The binder covers a stretch of helices and loops where acidic side chains lie among aromatic and small nonpolar ones. This surface belongs to the target, a DinB-like domain-containing protein from Deinococcus. The binder, a 90-residue minibinder, meets it with its first helix, its third helix and the tail that follows. Nothing here rests on a binding experiment: structures and outcomes alike are computed.

Target sequence: MPHLLHFTPAPARTPEVGVLLSVLHEARARTLAHLAERPPDLDRQPAVGHSAGTLLYHVAAIELDWLYAEVRQEPFPDAVQEWFPHDVRDAAGHLSVVTGEPLERHLARLAWVRARLDDTFRDMTLPEFRRARRLEAYDVTPEWVLMHLSLHETHHAGQLALLP

Starting binder: MLERAKKILKALLRLRKSVKEFIAASKDPKETAKLEEILEAVNEAIERVEDFIANGGDDDDEEELKEFNEAYGSILAEFRRVERRGPDYG

Modelled complex:
């Protein structure tokens, strides 16, 4: 019998939130499955592109930034000082190089951010999910942020998959 | 004991260094003006933490440490908005 391809929306007060959360959760599950099947040399700098450690830190950092700077518009919590000791990019626009951390630390960082993201979205109402946050350079909805973070992680997972 | 205050100060000093590097590299006058506002905020936060340390502050002073952490977190959020510039960069 053919295998059914389906998905179950993540638990959320608002069904639309649950659907987009499930896409983000699926992107993470695929990232984690790849890391488990083909454990990378985290510090190895490829001839072109970024090391696995740099990419994993970046995925976590971007999720944190969109969550707090755009969706919540609140100060970063104290723990950010320990989880995120590097800038996201240098002044020339290159990703900050991250070395010297084991895979378990990278996974813990990703999980720490994700727990705060899940808590923020779980009880969000539909009006809040679609209310634009007004920023100097653009306006953005939390709905758009979930879509963006899913695409962003998937993009970098493709880069991870190309590493030897 | 001043471990928490010194940790916040170290974070603020690193942030100041990054903001100065972005100011030096910026080619957009509006971006530069925003970064200079951020630099002023980080300098004021550094002074407050330094004064706290110099004037016998203590890691048990939860209200002051909370205010320092919130200042750092707020300034960092403003910097990250400038750093990212928009969705095309992440």
């Amino acid at each position: 019998m053919p295998h059914l391809l389906h998905f179950t929306p993540a638990p959320a007060r608002t069904p639309e939130v649950g659907v987009l959360l499930s896409v983000l959760h699926e992107a993470r599950a695929r990232t984690l499955a790849h890391l488990a099947e083909r454990p990378p040399d985290l510090d190895r700098q490829p001839a072109v592109g970024h090391s696995a450690g740099t990419l994993l830190y970046h995925v976590a950092a971007i999720e944190l930034d969109w969550l707090y700077a755009e969706v919540r518009q609140e100060p970063f919590p104290d723990a950010v000082q320990e989880w995120f000791p590097h800038d996201v990019r240098d002044a020339a626009g290159h990703l900050s190089v991250v070395t010297g951390e084991p895979l378990e630390r990278h996974l813990a960082r990703l999980a720490w951010v994700r727990a705060r993201l899940d808590d923020t979205f779980r009880d969000m109402t539909l009006p809040e999910f679609r209310r634009a946050r007004r920023l100097e350079a653009y306006d953005v909805t939390p709905e758009w942020v979930l879509m963006h973070l899913s695409l962003h992680e998937t993009h970098h997972a493709g880069q991870l998959a190309l590493l030897p | 004991m001043l471990e928490r205050a010194k940790k916040i100060l170290k974070a603020l000093l690193r942030l100041r260094k990054s903001v100065k590097e972005f100011i030096a590299a910026s080619k957009d006058p509006k971006e530069t003006a925003k970064l200079e506002e951020i630099l002023e905020a980080v300098n004021e936060a550094i002074e407050r933490v330094e004064d706290f340390i110099a004037n016998g502050g203590d890691d048990d002073d939860e209200e002051e440490l909370k205010e320092f952490n919130e200042a750092y977190g707020s300034i960092l959020a403003e910097f990250r908005r400038v750093e990212r510039r928009g969705p095309d960069y992440g």

Each round makes one or more swaps in the working design, meaning the best binder so far, and is judged against it. Swaps always refer to binder residues.

Round 1 tries Arg81Lys + Arg84Glu, and predicted affinity falls steeply. Both arginines sit late in the third helix. Arg81 hydrogen-bonds to the backbone of target Ala69 and rests against that residue and target Leu135. Arg84 forms salt bridges with target Asp65 and Glu70 and lies on target Trp66. The variant cannot be placed reliably, so its new contacts are unknown. A glutamate facing those acids would probably be repelled, though the shorter lysine may share the blame.

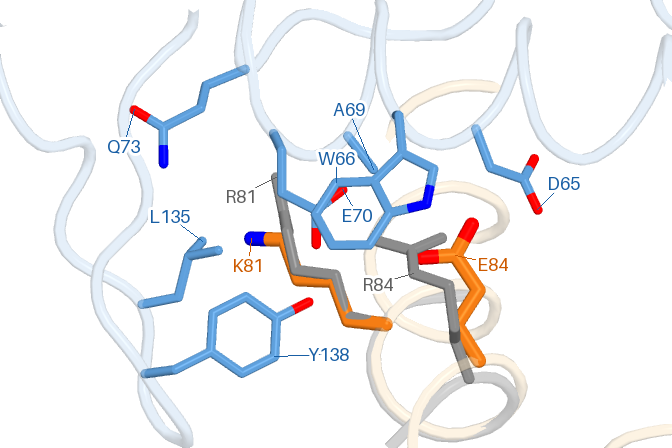
Arg81Lys + Arg84Glu laid onto the earlier design's pose, with old side chains in gray, new ones in orange and target residues, including Asp65, Trp66, Ala69 and Glu70, in blue. Only one of the repeated predictions is pictured each time, with dashes for its possible hydrogen bonds; only those that persist from model to model count as bonds in the text.

In round 2, Phe22Val + Glu83Asp has a strongly negative predicted effect. Phe22, in the first helix, covers target Asp90 and Ala91, whereas valine only grazes Ala91. Glu83, in the third helix, leans on target Val88 and hydrogen-bonds to the backbone of target Arg89; aspartate hardly reaches that loop. The binder's tail also loses contacts with target Trp66, Arg89 and Trp144. Shorter side chains seem to leave the loop poorly held, but the two effects cannot be separated.

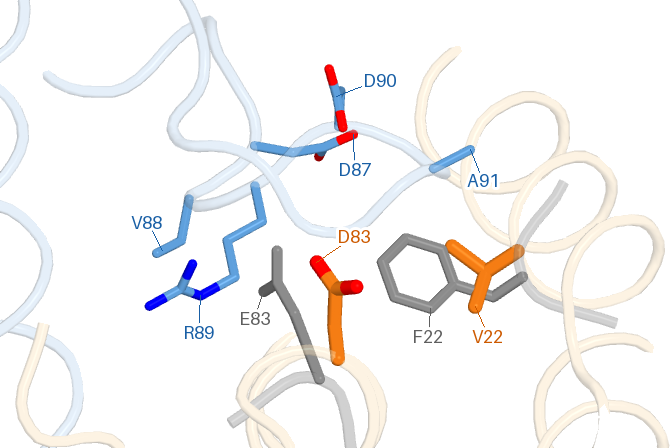
Phe22Val + Glu83Asp beside the target loop from Asp87 to Ala91.

Round 3 makes Ser74Glu in the third helix, and predicted affinity falls. Serine and glutamate both sit against target Pro75, so the contacts do not explain the loss. One possibility is that extra negative charge is unwelcome near a stretch of target that already carries Glu74 and Asp78.

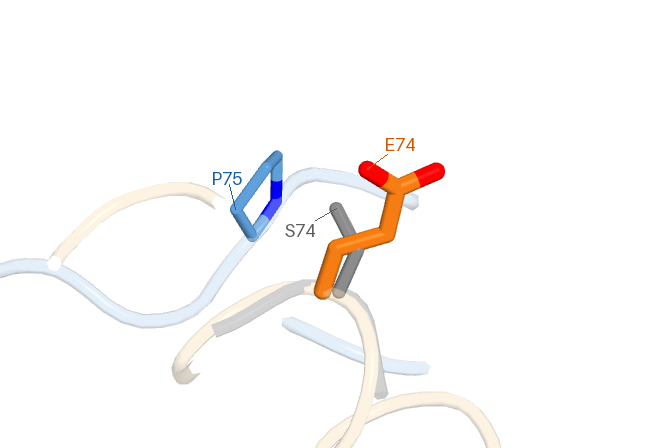
Ser74Glu next to target Pro75.

With Ala77Val in round 4, predicted affinity rises. From the third helix, alanine touches only target Phe76. Valine keeps that contact and also reaches target Ala69 and Pro75. Its branched side chain probably fills this nonpolar patch more completely, burying more surface without leaving a polar group short of a partner. Val77 becomes part of the working design.

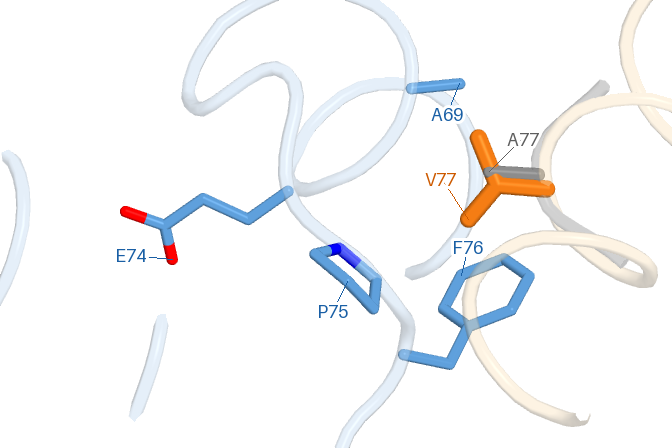
Ala77Val among target Ala69, Glu74, Pro75 and Phe76.

Round 5 pairs Glu83Asn + Arg84Glu, and the predicted effect is negative. In the working design, Glu83 lies along target Val88 and Arg89 and hydrogen-bonds to their backbone; asparagine finds no lasting contact. Arg84 rests on target Trp66, pairs with target Glu70 and hydrogen-bonds to target Tyr138. Glutamate gives these up and brings a like charge close to target Asp65. A salt bridge between binder Arg14 and target Asp87 also goes. Charge repulsion would fit both this round and round 1, although neither tests Arg84Glu alone.

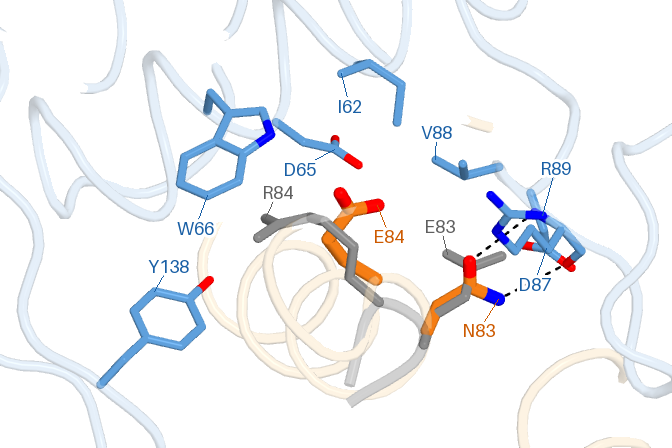
Glu83Asn + Arg84Glu with target Asp65, Trp66, Val88, Arg89 and Tyr138.

Gly90His, in round 6, leaves predicted affinity about where it is. The glycine at the tip of the binder's tail only brushes target His152. Histidine instead makes a backbone hydrogen bond to target Arg89, and binder Tyr89 settles against the same arginine. A chain end is often mobile, which may be why these contacts bring no net gain. Glycine stays.

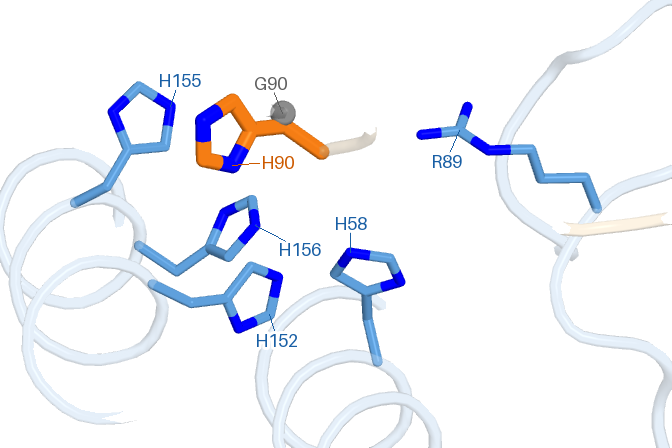
Gly90His near target His58, Arg89, His152, His155 and His156.

Round 7 brings Arg80Phe + Glu83Gln to the third helix, and the predicted effect is positive. Arg80 lies against target Asp65, Phe76 and Val88, with a salt bridge to Asp65. Phenylalanine forfeits the bridge but keeps those neighbours and adds target Phe84. Such a largely nonpolar hollow plausibly suits a ring better than a charged group.

Gln83 still engages target Val88 and Arg89, and now also touches and hydrogen-bonds to target Asp87. Unlike glutamate, its neutral amide can donate a hydrogen bond to an acid. Elsewhere, binder Lys7 gains contact with target Gln81 and binder Tyr72 with target Val80, while binder Asn69 loses its bond to target Gln81 and binder Arg81 leaves target Ala69. Neither swap can be credited alone, and both are carried forward with Val77.

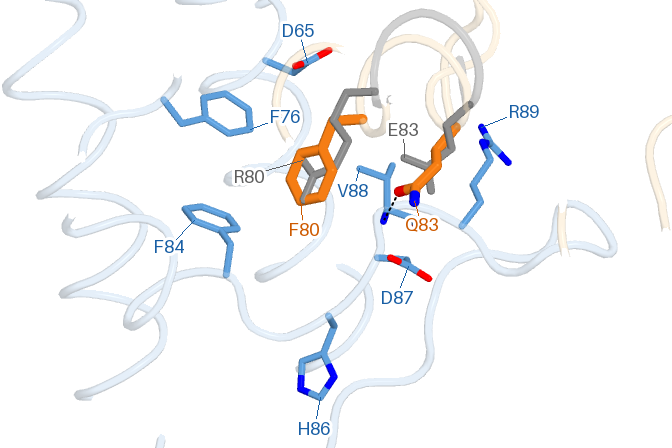
Arg80Phe + Glu83Gln with target Asp65, Phe76, Phe84, Asp87, Val88 and Arg89.

Round 8 tests Ile75Leu + Arg81Thr, also in the third helix, and predicted affinity falls. Neither isoleucine nor leucine at position 75 keeps in touch with the target. Threonine retains the backbone hydrogen bond that Arg81 makes to target Asp65 and adds one from its side chain. Farther away, binder Lys7 and Ala11 lose hold of target Gln81, and binder Glu37 comes near the like charge of target Glu136, though binder Val77 and Gln83 gain contacts. The swapped residues' own contacts do not account for the fall; a shift in how the helices sit might.

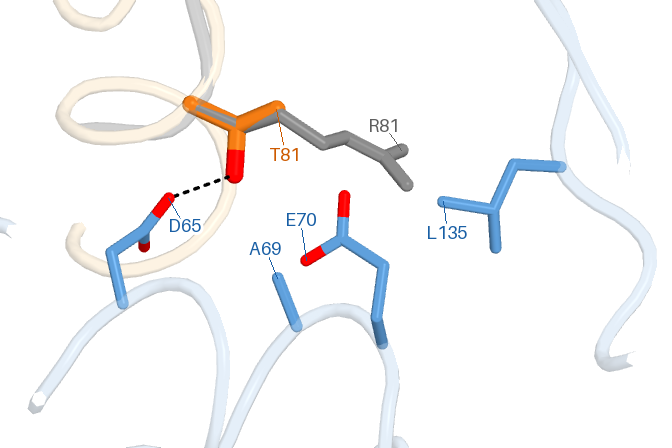
Arg81Thr with target Asp65, Ala69, Glu70 and Leu135.

For Val77Asp in round 9, the predicted effect is large and negative. Valine by now nestles against target Tyr68, Ala69 and Phe76, and with aspartate no dependable bound arrangement emerges. The likely cause is the cost of taking a carboxylate out of water and pressing it into a nonpolar patch bordered by acids. That reading also fits valine's advantage over alanine.

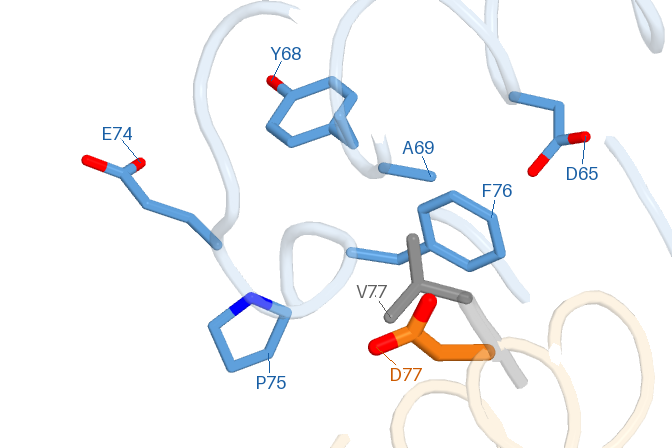
Val77Asp with target Asp65, Tyr68, Ala69, Glu74, Pro75 and Phe76.

Round 10 makes Glu64Asp, with essentially no change in predicted affinity. This third-helix position has no lasting contact with the target in either form, and the swap preserves its charge, so the interface probably sees little difference. The working design keeps glutamate.

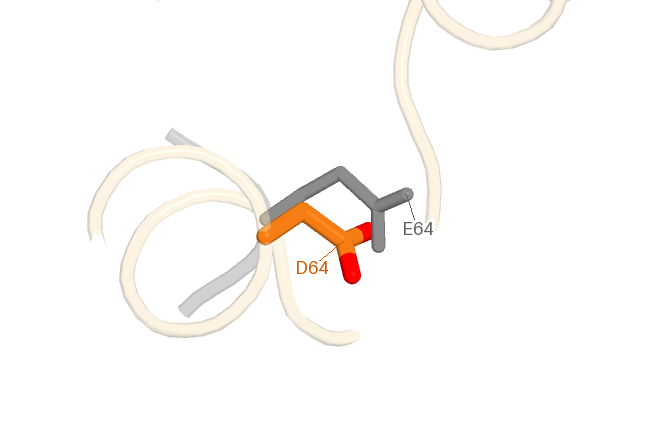
Glu64Asp, with no target residue close enough to be drawn.

Phe22His follows in round 11, and its predicted effect is neutral. Histidine covers target Asp90 and Ala91 as phenylalanine does, and its polar ring adds hydrogen bonds to target Asp87 and the backbone of target Arg89. Binder Arg81 gains a salt bridge with target Glu70, while binder Lys7 and Ala11 come away from target Gln81. Gains and losses may cancel, or the new hydrogen bonds may merely replace bonds to water. Phe22 remains.

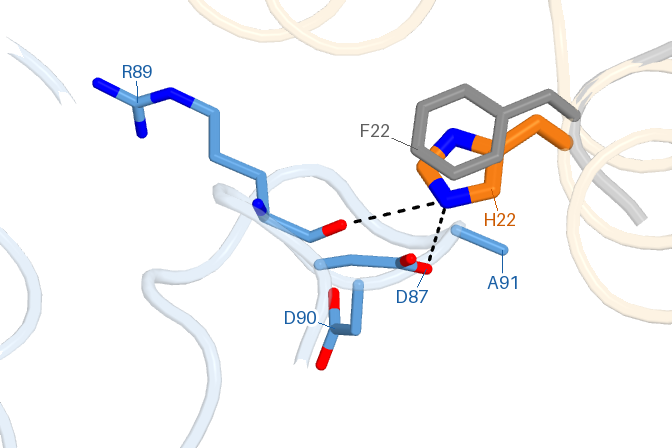
Phe22His beside target Asp87, Arg89, Asp90 and Ala91.

In round 12, the swap is Arg14Lys in the first helix, and predicted affinity holds steady. Lysine preserves both the positive charge and the hydrogen bond to the backbone of target Pro85, which suggests that either long, basic side chain can serve. Binder Arg81 again pairs with target Glu70, without evident benefit. The swap is not kept.

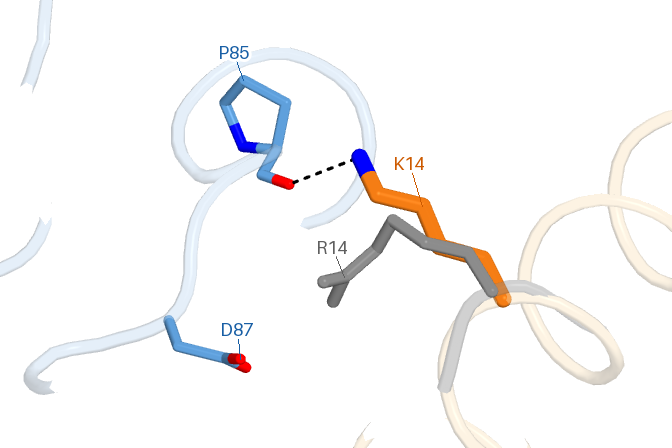
Arg14Lys near target Pro85 and Asp87.

Round 13 combines Arg14Lys + Phe22His, and the prediction is much the same as for the working design. Each residue behaves as it does alone: lysine bonds to the backbone of target Pro85, and histidine covers target Asp90 and Ala91 while bonding to target Asp87 and Arg89. Salt bridges appear from binder Lys34 to target Glu136 and from binder Arg81 to target Glu70, but binder Gln83 loses its hydrogen bond to target Asp87. His22 and Gln83 may be competing for that acid. Neither swap is adopted.

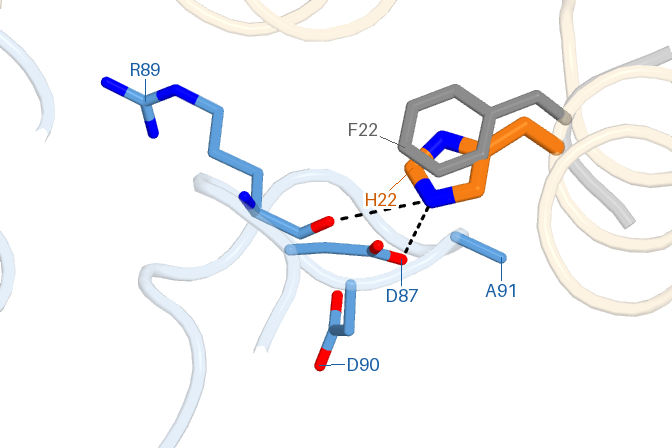
Phe22His in the Arg14Lys + Phe22His variant, with target Asp87, Arg89, Asp90 and Ala91.

Asn69Gln + Tyr89Asn, in round 14, makes no appreciable difference to predicted affinity. At position 69 in the third helix, either amide rests on target Asp78. In the tail, Tyr89 only skims target Arg89, His152 and His155, and asparagine makes a backbone hydrogen bond to that arginine. Binder Tyr72 and Leu76 lose touch with target Val80. The tyrosine ring appears to contribute little, and the working design is left as it is.

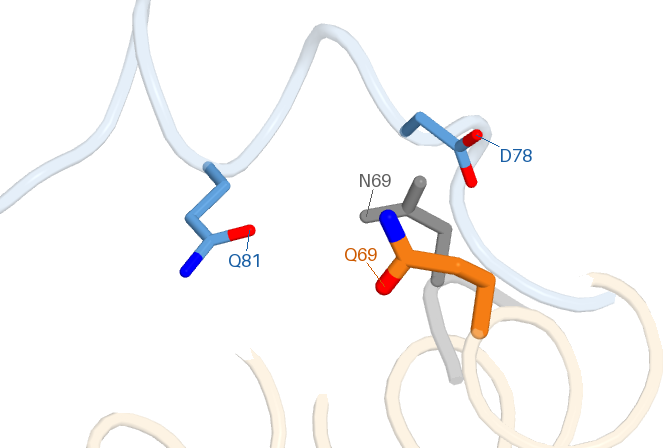
Asn69Gln in the Asn69Gln + Tyr89Asn variant, with target Asp78 and Gln81.

Round 15 tries Phe22His + Asn69Gln, and predicted affinity stays level. Histidine repeats its packing and hydrogen bonds along the target loop from Asp87 to Ala91. Glutamine stays on target Asp78 and adds a hydrogen bond to target Gln81. Against these gains, binder Gln83 loses its bond to target Asp87 and binder Arg84 its bond to target Tyr138. The polar contacts seem to be redistributed with no net benefit, and the pair is set aside.

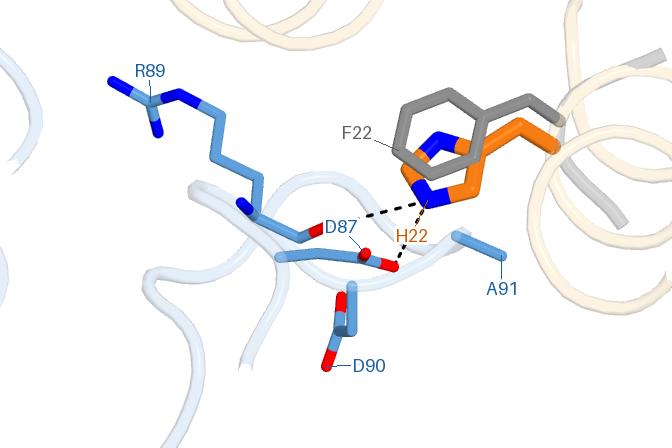
Phe22His in the Phe22His + Asn69Gln variant, with target Asp87, Arg89, Asp90 and Ala91.

With Phe22His + Arg81Thr in round 16, the predicted effect is neutral. Histidine again adds bonds to target Asp87 and Arg89, and threonine adds its side-chain bond to target Asp65. Binder Lys7 and Ala11 lose target Gln81 just as in round 8, so that loss alone is unlikely to explain the earlier fall. Ile75Leu may have been the costly swap there, or histidine may offset a cost of threonine here. The working design does not change.

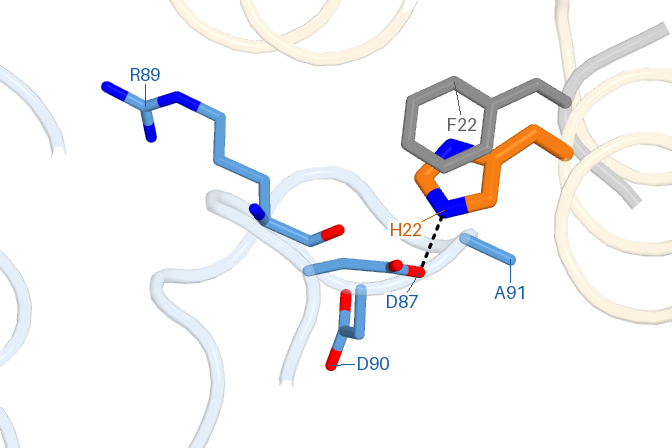
Phe22His in the Phe22His + Arg81Thr variant, with target Asp87, Arg89, Asp90 and Ala91.

Round 17 takes Asn69Gln alone, and predicted affinity is all but unchanged. The longer amide lies on target Asp78 as asparagine does. Binder Arg81 picks up a hydrogen bond to the backbone of target Ala69 and a salt bridge with target Glu70, to no evident advantage. Together with rounds 14 and 15, this suggests that position 69 accepts either amide. Asparagine is retained.

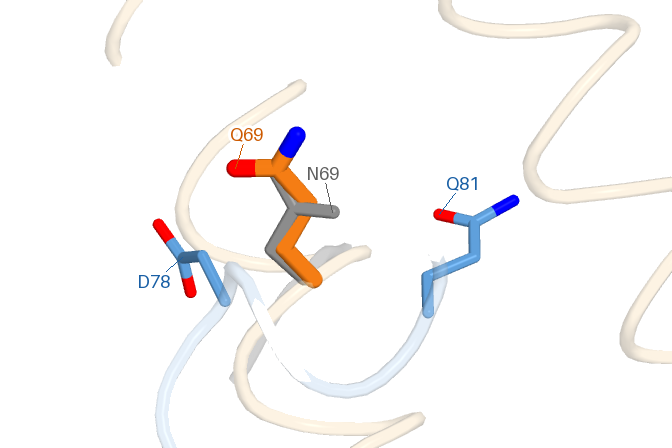
Asn69Gln beside target Asp78 and Gln81.

The best design overall is the one from round 7, carrying Ala77Val + Arg80Phe + Glu83Gln. Its predicted affinity is far above that of the starting binder, and its interface is modelled with confidence.

Final binder: MLERAKKILKALLRLRKSVKEFIAASKDPKETAKLEEILEAVNEAIERVEDFIANGGDDDDEEELKEFNEAYGSILVEFFRVQRRGPDYG

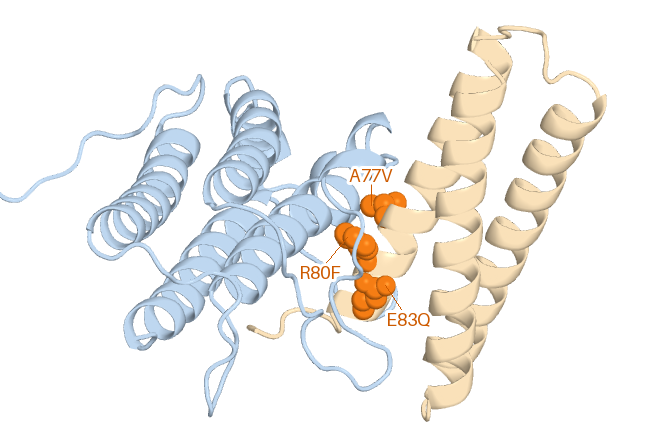
The whole final complex, with the target in pale blue, the binder in pale orange and the side chains of Ala77Val + Arg80Phe + Glu83Gln as orange spheres.

Against this target, the predictions favor a third helix with a nonpolar face centred on target Phe76. The clearest evidence is at binder position 77, where valine does better than alanine and far better than aspartate. Phenylalanine at 80, reaching target Phe76, Phe84 and Val88, is favored jointly with glutamine at 83, whose long, neutral side chain bonds to the target loop around Asp87. Position 84 appears to want arginine, lying on target Trp66 and pairing with target Asp65 and Glu70. In the first helix, a ring at 22, either phenylalanine or histidine, covers target Asp90 and Ala91, and arginine or lysine at 14 reaches the backbone of target Pro85. Binder Tyr72, Gly73 and Leu76 also line the modelled interface, though no swap tests them.

The predictions argue against acids at binder positions 74 and 77. On the evidence of paired swaps only, they also discourage an acid at 84, shorter side chains at 22 and 83, and Ile75Leu + Arg81Thr. Positions 64, 69, 89 and 90 tolerate the swaps tried. Extra hydrogen bonds around the edge of the site bring little predicted gain, so the favored binder fills the nonpolar centre and keeps negative charge away from the target's acids.